# Design review: a helical minibinder against a bacterial Fe2OG dioxygenase domain

The binder covers a mixed patch of the target: a short stretch of helix, a few strand residues and the loops beside them. The patch offers greasy side chains, exposed backbone and several charged groups. The target is an Fe2OG dioxygenase domain-containing protein from Bacteria, a family that uses iron and 2-oxoglutarate to oxidize its substrates.

Target sequence: MPSFNNSPLLDQAASWPGFLSAAECKNLSTLPNSFQPARVKDIAQDRVELRPQERKTQTFSILDTPETHWLYQRLNYVLNELNQRCFRFRIQYFLAPEVLKYEPNGFYAPHTDLGRAELSSRKLSAVTLLSDPQSFSGGELIFYPPQKDLNIAQGTLLLFPAWLIHEVRPVLTGERYSLVTWIHGPCFR

Starting binder, 63 residues: MTKYQKFQFKELMAEAKILYKQLKEAFESNGPDALEEMEDDINELERVIKLLKQIIKAAKEMQ

Predicted structure:
Amino acid sequence: MPSFNNSPLLDQAASWPGFLSAAECKNLSTLPNSFQPARVKDIAQDRVELRPQERKTQTFSILDTPETHWLYQRLNYVLNELNQRCFRFRIQYFLAPEVLKYEPNGFYAPHTDLGRAELSSRKLSAVTLLSDPQSFSGGELIFYPPQKDLNIAQGTLLLFPAWLIHEVRPVLTGERYSLVTWIHGPCFR
Amino acid sequence: MTKYQKFQFKELMAEAKILYKQLKEAFESNGPDALEEMEDDINELERVIKLLKQIIKAAKEMQ
């Protein structure tokens, strides 16, 4: 019996294997796009700015269009189901998913995904590896505390609390693509 | 608009509000980096506006 009776995961990631096929991963990472340098949200100051000492990656948003609506429908189903099974947070909506591209030397230093603390509506973060794991080196997604036996396979969606500290180690060779979104709900009381 | 487009639009408007506040603060600071900070904020506002326009276009196509 998988963890249907587990308490909410407060410091752990949950996974949904097979969220995207290898073909879907390739298609999303090759969409026509305008990658932009990703910015950092400063939790204490409610600011959005480039901080190359903290984060070096490129991003573009996947908007809801006739060609991408299937992704929004699948995210809606998987995020709600996985939240119900593992976290049971009150959630309302998710942000436009973003494709992140980490080139060699790309990284994201240890951080949380929380916004402004007293007004934070971010509850959960979702990350899916799009790259073939054999196509790059470095770029490890690492959580604090460590997530035991977490195997980040291509196309597996990871869902974790917004306060869970994590990083992407510098990419050494190749390019690491991932699909990310953030799930919002009422502020914690 | 789809419910996702509505949420995206609302979040982008909120981001634009933050960027306007940042721009205003940089302008009022008269600090040594103020012009560079203002330019960065303006460039990001332009990106946000472009996304808002793209959402409207997509919504019209899905009517």

Nothing here has been made or tested in a laboratory; the structures and the binding effects are all computed.

In the starting model, binder helix 1 runs from an aromatic corner (target His69, Tyr72, Phe94) past target Tyr93 and Leu95 to target Asp46, Arg47 and Val48. Binder helix 2 lies over target Gln36, Arg39, Leu63, Thr65 and Pro66. Each mutant below is built on the running best and compared with it.

## Mutant 1: Gln8Asn and Glu44Gln

Affinity annotation (Gln8Asn with Glu44Gln): predicted improvement over the running best, here the starting design. Both substitutions carry forward.

In helix 1, binder Gln8 hydrogen-bonds to target Tyr72 and packs on Tyr72 and Ala96; Asn8 keeps only the Ala96 packing. In helix 2, binder Glu44 forms a salt bridge with target Arg39. Gln44 hydrogen-bonds to both Arg39 and Gln36, while binder Asp40 picks up a salt bridge with Arg39. A neutral amide can probably serve both neighbors, with Asp40 supplying the charge. The pair cannot be separated.

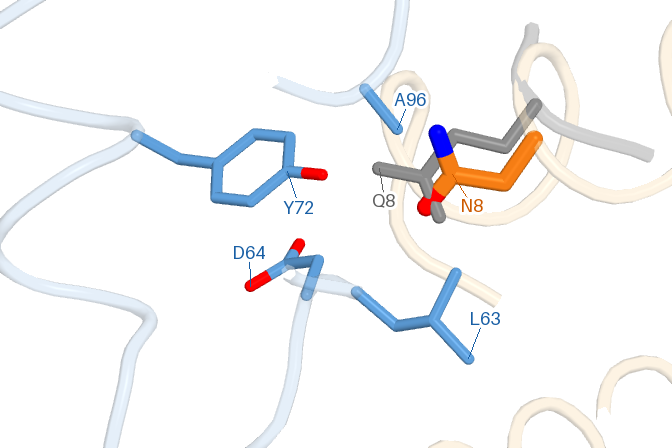
Gln8Asn beside target Leu63, Asp64, Tyr72 and Ala96, with the old side chain in gray, the new one in orange and the target's residues in blue. In every panel, a dashed line is a polar contact in that particular model; a bond that most other predictions lack is treated as absent in the text.

## Mutant 2: Phe7Val and Gln54Glu

Phe7Val with Gln54Glu is likely an improvement, and the running best now includes both.

Binder position 7, in helix 1, packs on target Tyr93 as either Phe or Val, so a smaller hydrophobic side chain appears sufficient. In helix 2, Gln54 packs on target Leu63, whereas Glu54 makes only marginal contact. Binder Asn8 also gains a hydrogen bond to the backbone of target Asp64. That new bond may contribute, but the contacts do not show which substitution matters more.

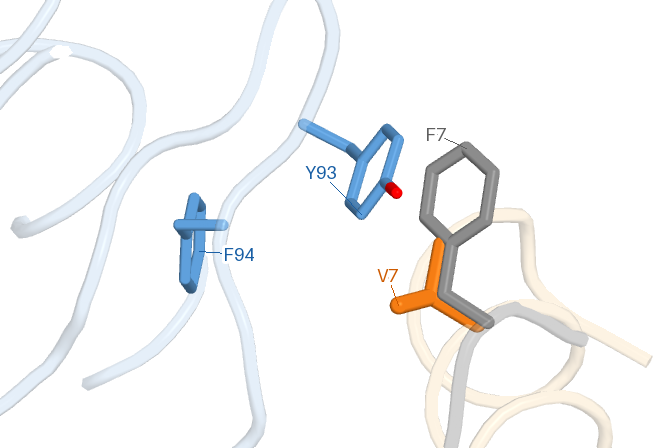
Phe7Val beside target Tyr93 and Phe94.

## Mutant 3: Lys3Val and Gln44Asn

If Lys3Val and Gln44Asn are engineered into this binder, the target is predicted to find it a looser partner. The running best stays as it was.

Binder Lys3, near the start of helix 1, has only slight contact with target Asn76, and Val3 has none that lasts. At position 44, the shorter Asn holds target Arg39 but loses the hydrogen bond to target Gln36. Binder Asn8 also loses its bond to the Asp64 backbone, and binder Ile18 no longer packs on target Arg47 and Val48. The shorter amide probably reaches less well, though Lys3Val may share the blame.

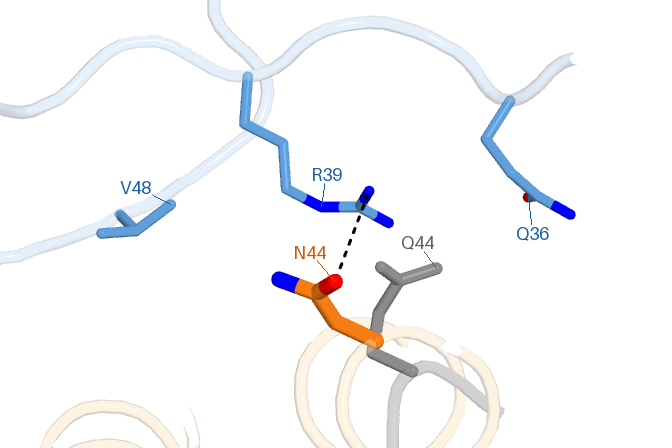
Gln44Asn beside target Gln36, Arg39 and Val48.

## Mutant 4: Asp40Gly and Ala58Phe

Under Asp40Gly with Ala58Phe, the interface with the target is predicted to become much weaker, so neither is kept.

Both positions are in helix 2. Binder Asp40 forms a salt bridge with target Arg39, which Gly cannot replace. Binder Ala58 packs on target Thr65, and Phe puts a far bulkier group there. The model no longer places the binder with confidence, so there are no new contacts to read. Lost charge and added bulk are both plausible causes.

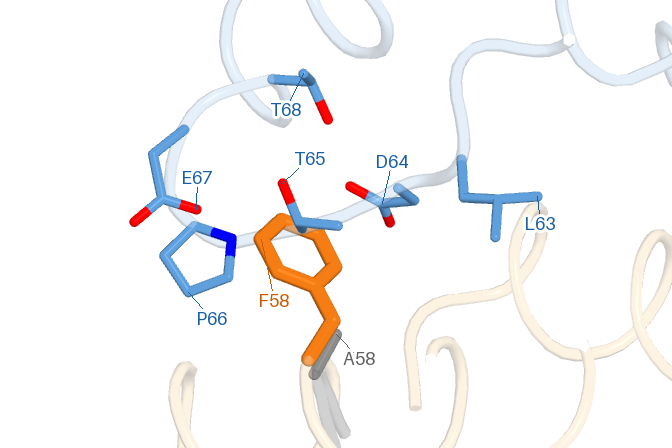
Ala58Phe, laid onto the earlier design's pose, near target Leu63, Asp64, Thr65, Pro66, Glu67 and Thr68.

## Mutant 5: Val7Met and Arg47Ser

Affinity annotation (Val7Met with Arg47Ser): large predicted decline from the running best, which is retained.

Binder Val7 packs on target Tyr93 from helix 1. Binder Arg47, in helix 2, hydrogen-bonds to target Gln36 and packs on it. Met is longer and more flexible than Val, and Ser is too short to replace Arg's reach. Either change could hurt, but the model finds no reliable placement for this mutant and the two are not separated.

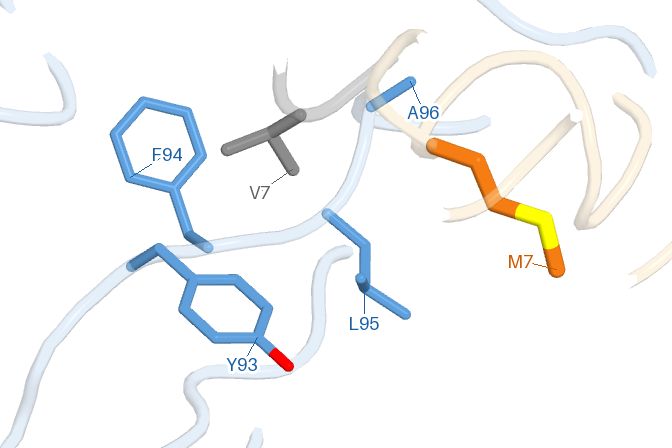
Val7Met, laid onto the earlier design's pose, near target Tyr93, Phe94, Leu95 and Ala96.

## Mutant 6: Tyr4Phe and Ile55Val

Tyr4Phe with Ile55Val is likely an improvement, and both substitutions join the running best.

Binder position 4, in helix 1, packs on target Asp64, His69, Tyr72, Asn76 and Phe94 before and after the change. Binder position 55, in helix 2, likewise stays on target Leu63. Tyr4 shows no hydrogen bond to the target, so removing its hydroxyl may spare it a burial cost. The contacts barely change and do not themselves explain the gain.

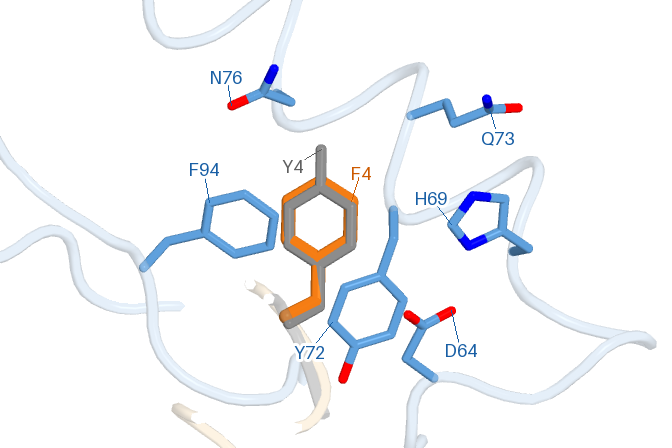
Tyr4Phe beside target Asp64, His69, Tyr72, Gln73, Asn76 and Phe94.

## Mutant 7: Gln22Trp and Met62Val

If Gln22Trp and Met62Val are engineered in, the target is predicted to find the binder a much looser partner. Neither advances.

Binder Gln22, in helix 1, packs on target Arg47 and Val48 and hydrogen-bonds to the Val48 backbone. Trp22 shifts that bond to the Asp46 backbone and covers Asp46, Arg47 and Val48, but binder Ile18 loses its packing on the same three residues. In helix 2, Met62 covers target Thr65, Pro66 and His69, while Val62 has no lasting contact. The bulky Trp probably displaces Ile18, and the shorter Val probably cannot reach.

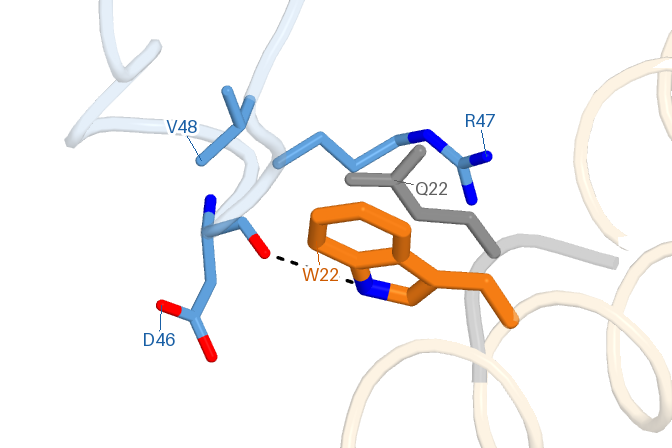
Gln22Trp beside target Asp46, Arg47 and Val48.

## Mutant 8: Thr2Lys and Gln22Val

Under Thr2Lys with Gln22Val, the interface is predicted to become far weaker, and the running best does not change.

Binder Thr2, in the loop before helix 1, hydrogen-bonds to target Asp64. Binder Gln22 bonds to the backbone of target Val48. Val cannot make a side-chain hydrogen bond, which offers one likely reason for the loss. Lys2 could in principle attract Asp64, but the model settles on no dependable pose in which to see it.

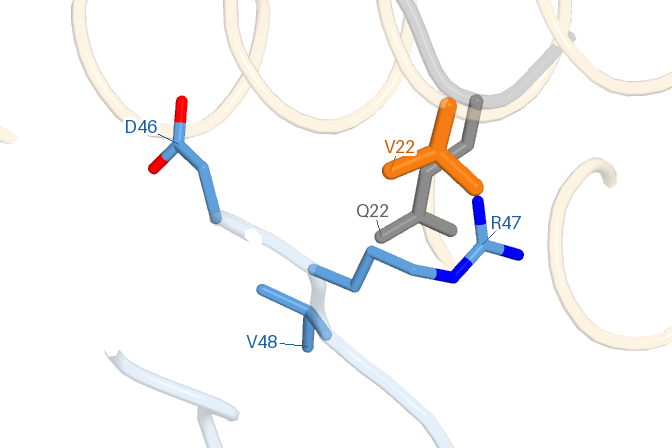
Gln22Val, laid onto the earlier design's pose, near target Asp46, Arg47 and Val48.

## Mutant 9: Asn8Gln and Glu25Tyr

Affinity annotation (Asn8Gln with Glu25Tyr): predicted decline from the running best, which stands.

Binder Gln8 keeps the hydrogen bonds to target Tyr72 and the Asp64 backbone, and packs on more of the target than Asn8 does. Binder Glu25, farther along helix 1, forms a salt bridge with target Arg47; Tyr25 has no lasting target contact. Losing that charge pair is the likelier cause. Binder Leu51 also comes off target Leu63, so position 8 is not cleared.

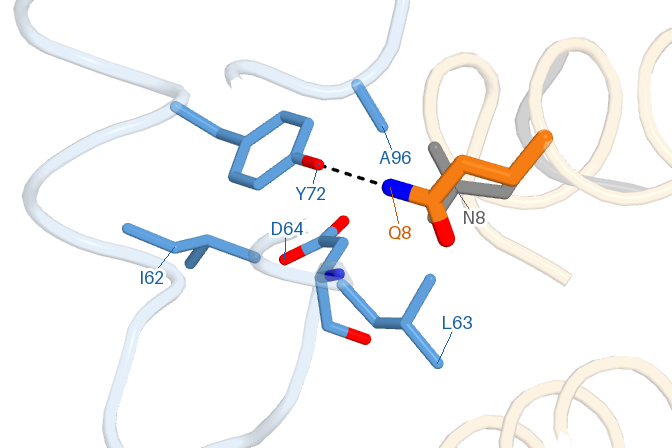
Asn8Gln beside target Ile62, Leu63, Asp64, Tyr72 and Ala96.

## Mutant 10: Asn8Phe and Gln22Asp

Asn8Phe with Gln22Asp is likely a setback, so both are dropped.

Binder Phe8 packs on target Ser61, Leu63 and Ala96 but gives up Asn8's hydrogen bonds to Tyr72 and the Asp64 backbone. Asp22 retains only a faint contact with target Arg47 and loses the bond to the Val48 backbone. Binder Leu51 leaves target Leu63 as well. Extra greasy surface probably does not repay the lost polar contacts.

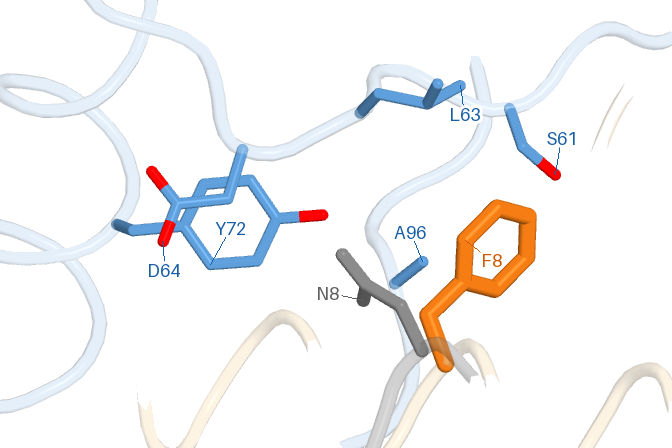
Asn8Phe beside target Ser61, Leu63, Asp64, Tyr72 and Ala96.

## Mutant 11: Gln5Tyr and Glu11Ile

If Gln5Tyr and Glu11Ile are engineered into this binder, the target is predicted to find it a far looser partner. The running best remains in place.

Both positions are in helix 1. Binder Gln5 packs on target Asp64 and hydrogen-bonds to its backbone, while binder Glu11 packs on target Leu95. Tyr5 is bulkier and lacks the amide, which may cost the Asp64 contact. Ile11 might be expected to suit Leu95, yet the combined mutant has no trustworthy pose, and the contacts cannot say which change is responsible.

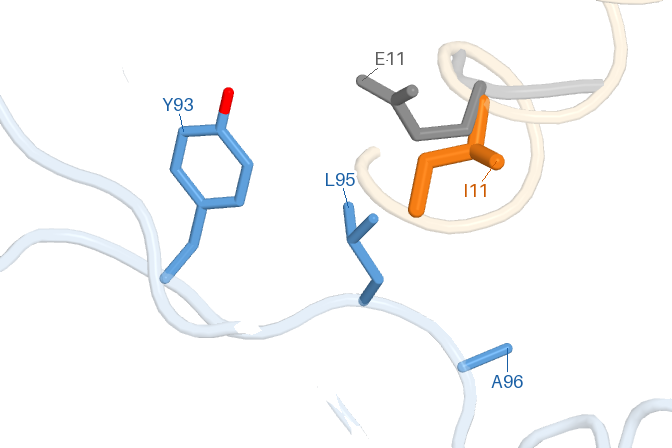
Glu11Ile, laid onto the earlier design's pose, near target Tyr93, Leu95 and Ala96.

## Mutant 12: Val7Pro and Ala58Phe

Under Val7Pro with Ala58Phe, the interface is predicted to become much weaker; neither is carried on.

Binder Val7 packs on target Tyr93 and Leu95 from within helix 1. Proline generally disrupts a helix, so it threatens the shape of the binder as well as this contact. Ala58Phe again puts a large ring where Ala meets target Thr65. Once more the model cannot place the binder reliably, and the two effects stay entangled.

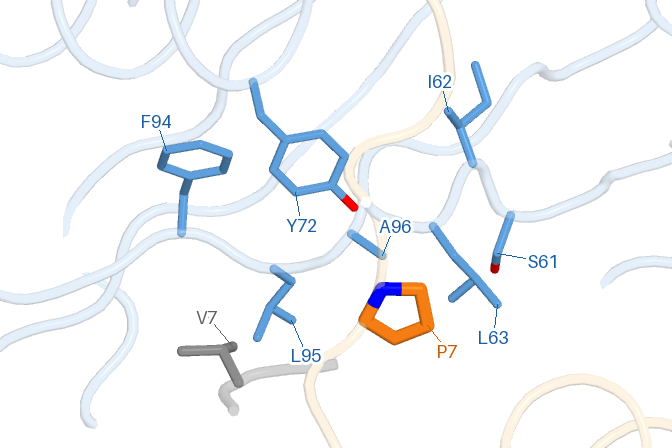
Val7Pro, laid onto the earlier design's pose, near target Ser61, Ile62, Leu63, Tyr72, Phe94, Leu95 and Ala96.

## Mutant 13: Asn8Phe and Ile18His

Affinity annotation (Asn8Phe with Ile18His): predicted decline from the running best, which is left unchanged.

Binder Phe8 again trades its hydrogen bonds for packing on target Ser61, Leu63 and Ala96. Binder His18, in helix 1, gains a hydrogen bond to the Asp46 backbone and still packs on target Asp46 and Val48, but not on Arg47. Binder Lys21 adds a salt bridge with Asp46. These gains do not rescue the mutant, perhaps because position 8 has lost its polar contacts.

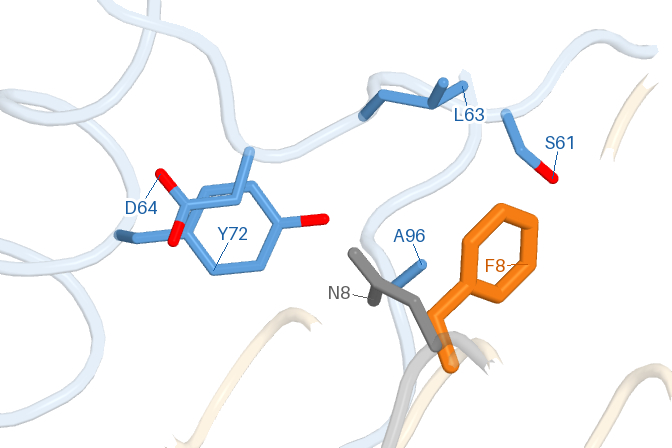
Asn8Phe, here paired with Ile18His, beside target Ser61, Leu63, Asp64, Tyr72 and Ala96.

## Mutant 14: Phe4Leu and Ala58Glu

Phe4Leu with Ala58Glu is likely a severe setback, and the running best keeps Phe4 and Ala58.

Binder Phe4 packs on target Asp64, His69, Tyr72, Asn76 and Phe94. Leu is hydrophobic but has no aromatic ring to fill that corner. Glu58 brings both size and charge to the spot where Ala packs on target Thr65. Either may be to blame; the model yields no firm pose to decide between them.

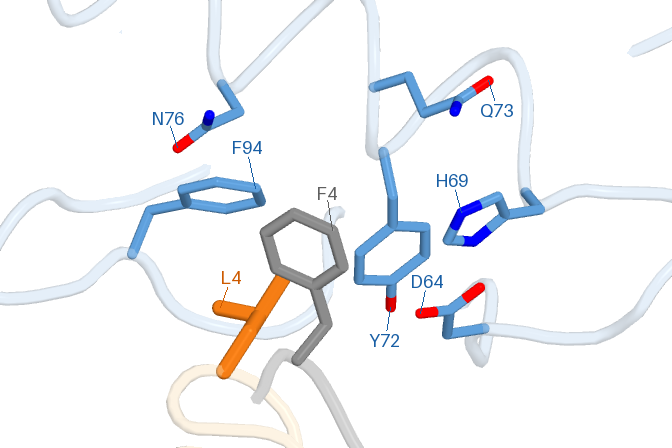
Phe4Leu beside target Asp64, His69, Tyr72, Gln73, Asn76 and Phe94.

## Mutant 15: Gln44Met and Glu61Arg

If Gln44Met and Glu61Arg are engineered in, the target is predicted to find the binder a looser partner. Both are set aside.

Binder Met44 still packs on target Arg39 but cannot hydrogen-bond to Arg39 or Gln36 as Gln44 does. Elsewhere in helix 2, Arg61 gains packing on target Pro66 and a salt bridge with target Glu67. The lost polar contacts at position 44 probably outweigh that gain.

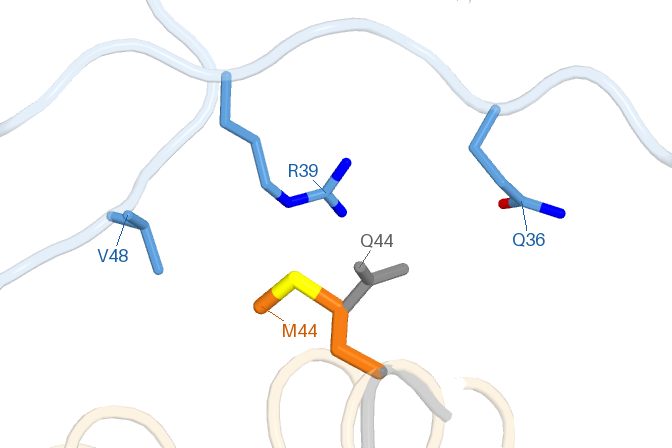
Gln44Met beside target Gln36, Arg39 and Val48.

## Mutant 16: Tyr20Leu and Leu51Met

Under Tyr20Leu with Leu51Met, the interface is predicted to become far weaker, so the running best holds.

Binder Tyr20, in helix 1, has no lasting contact with the target. Binder Leu51, in helix 2, packs on target Leu63, and Met is a fairly close hydrophobic substitute. The contacts therefore do not explain so large a loss. Tyr20 may support the binder's own fold, but that is only a guess without a confident pose.

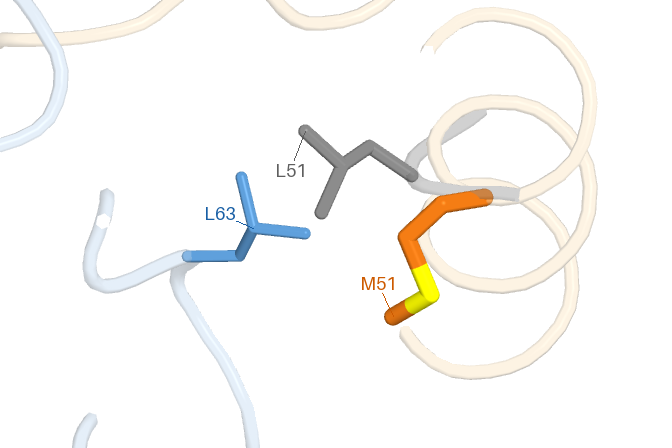
Leu51Met, laid onto the earlier design's pose, near target Leu63.

## Mutant 17: Phe4Tyr and Leu51Met

Affinity annotation (Phe4Tyr with Leu51Met): no predicted departure from the running best, which is kept.

Binder Tyr4 covers the same five target residues as Phe4, and Met51 still packs on target Leu63. The one listed loss is binder Gln22's packing on target Val48. Similar size and hydrophobicity probably let both positions tolerate the exchange. Leu51Met is thus not harmful in every setting, which shifts suspicion for the preceding mutant toward Tyr20Leu.

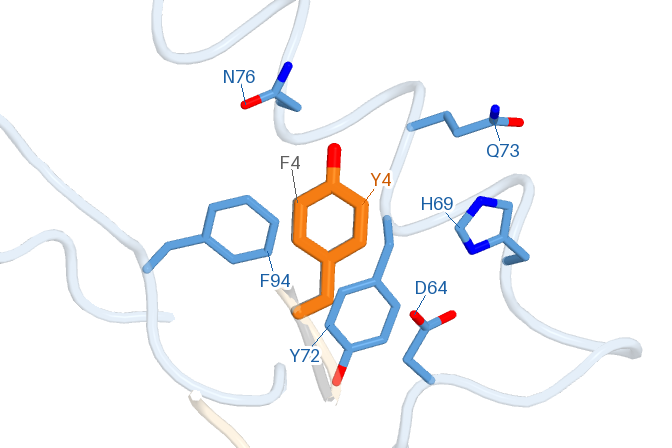
Phe4Tyr beside target Asp64, His69, Tyr72, Gln73, Asn76 and Phe94.

## The overall best and what this target wants

The best design is the one from mutant 6, carrying Tyr4Phe, Phe7Val, Gln8Asn, Glu44Gln, Gln54Glu and Ile55Val. It is predicted to bind far better than the starting design.

Final binder: MTKFQKVNFKELMAEAKILYKQLKEAFESNGPDALEEMEDDINQLERVIKLLKEVIKAAKEMQ

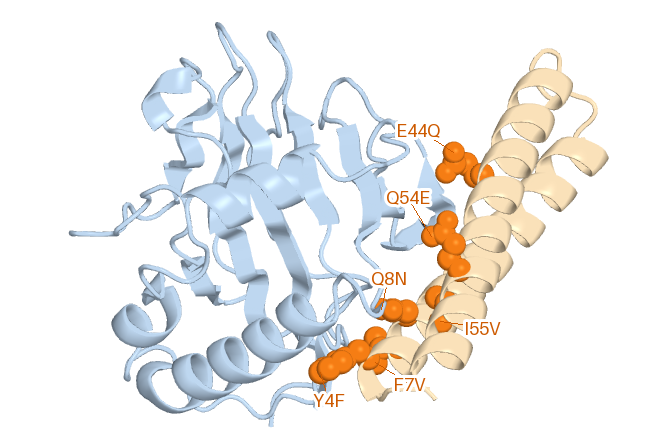
The whole final complex, with the target in pale blue, the binder in pale orange and the side chains that differ from the start as orange spheres.

The predictions favor an aromatic side chain at binder position 4, against target His69, Tyr72 and Phe94. Phe and Tyr both serve, and any edge for Phe is unproven. Position 7 favors a compact hydrophobic residue such as Val facing Tyr93 and Leu95; Met and Pro both appear in poor pairs. Position 8 favors a polar amide near Tyr72 and the Asp64 backbone. Phe fails there in two pairings, while Asn's advantage over Gln is not isolated.

Along the rest of helix 1, the safest course is to keep Gln22 for the Val48 backbone, since Trp, Val and Asp all occur in weaker mutants. Glu25 is worth keeping for its charge pairing with target Arg47. In helix 2, Gln44 suits Arg39 and Gln36 better than Asn or Met appears to, and Asp40 adds a useful opposite charge. Leu51 and Val55 supply hydrophobic cover for Leu63, with Met tolerated at 51 in one pairing.

Position 58 should stay small: both Phe and Glu accompany large predicted losses against Thr65, though always beside another change. Met62 has the reach for Thr65, Pro66 and His69 that Val lacks. The main things to avoid are bulk at 58, proline within helix 1, and greasy replacements for side chains that hydrogen-bond to the target. Because the substitutions come in pairs, testing them singly is the natural next step.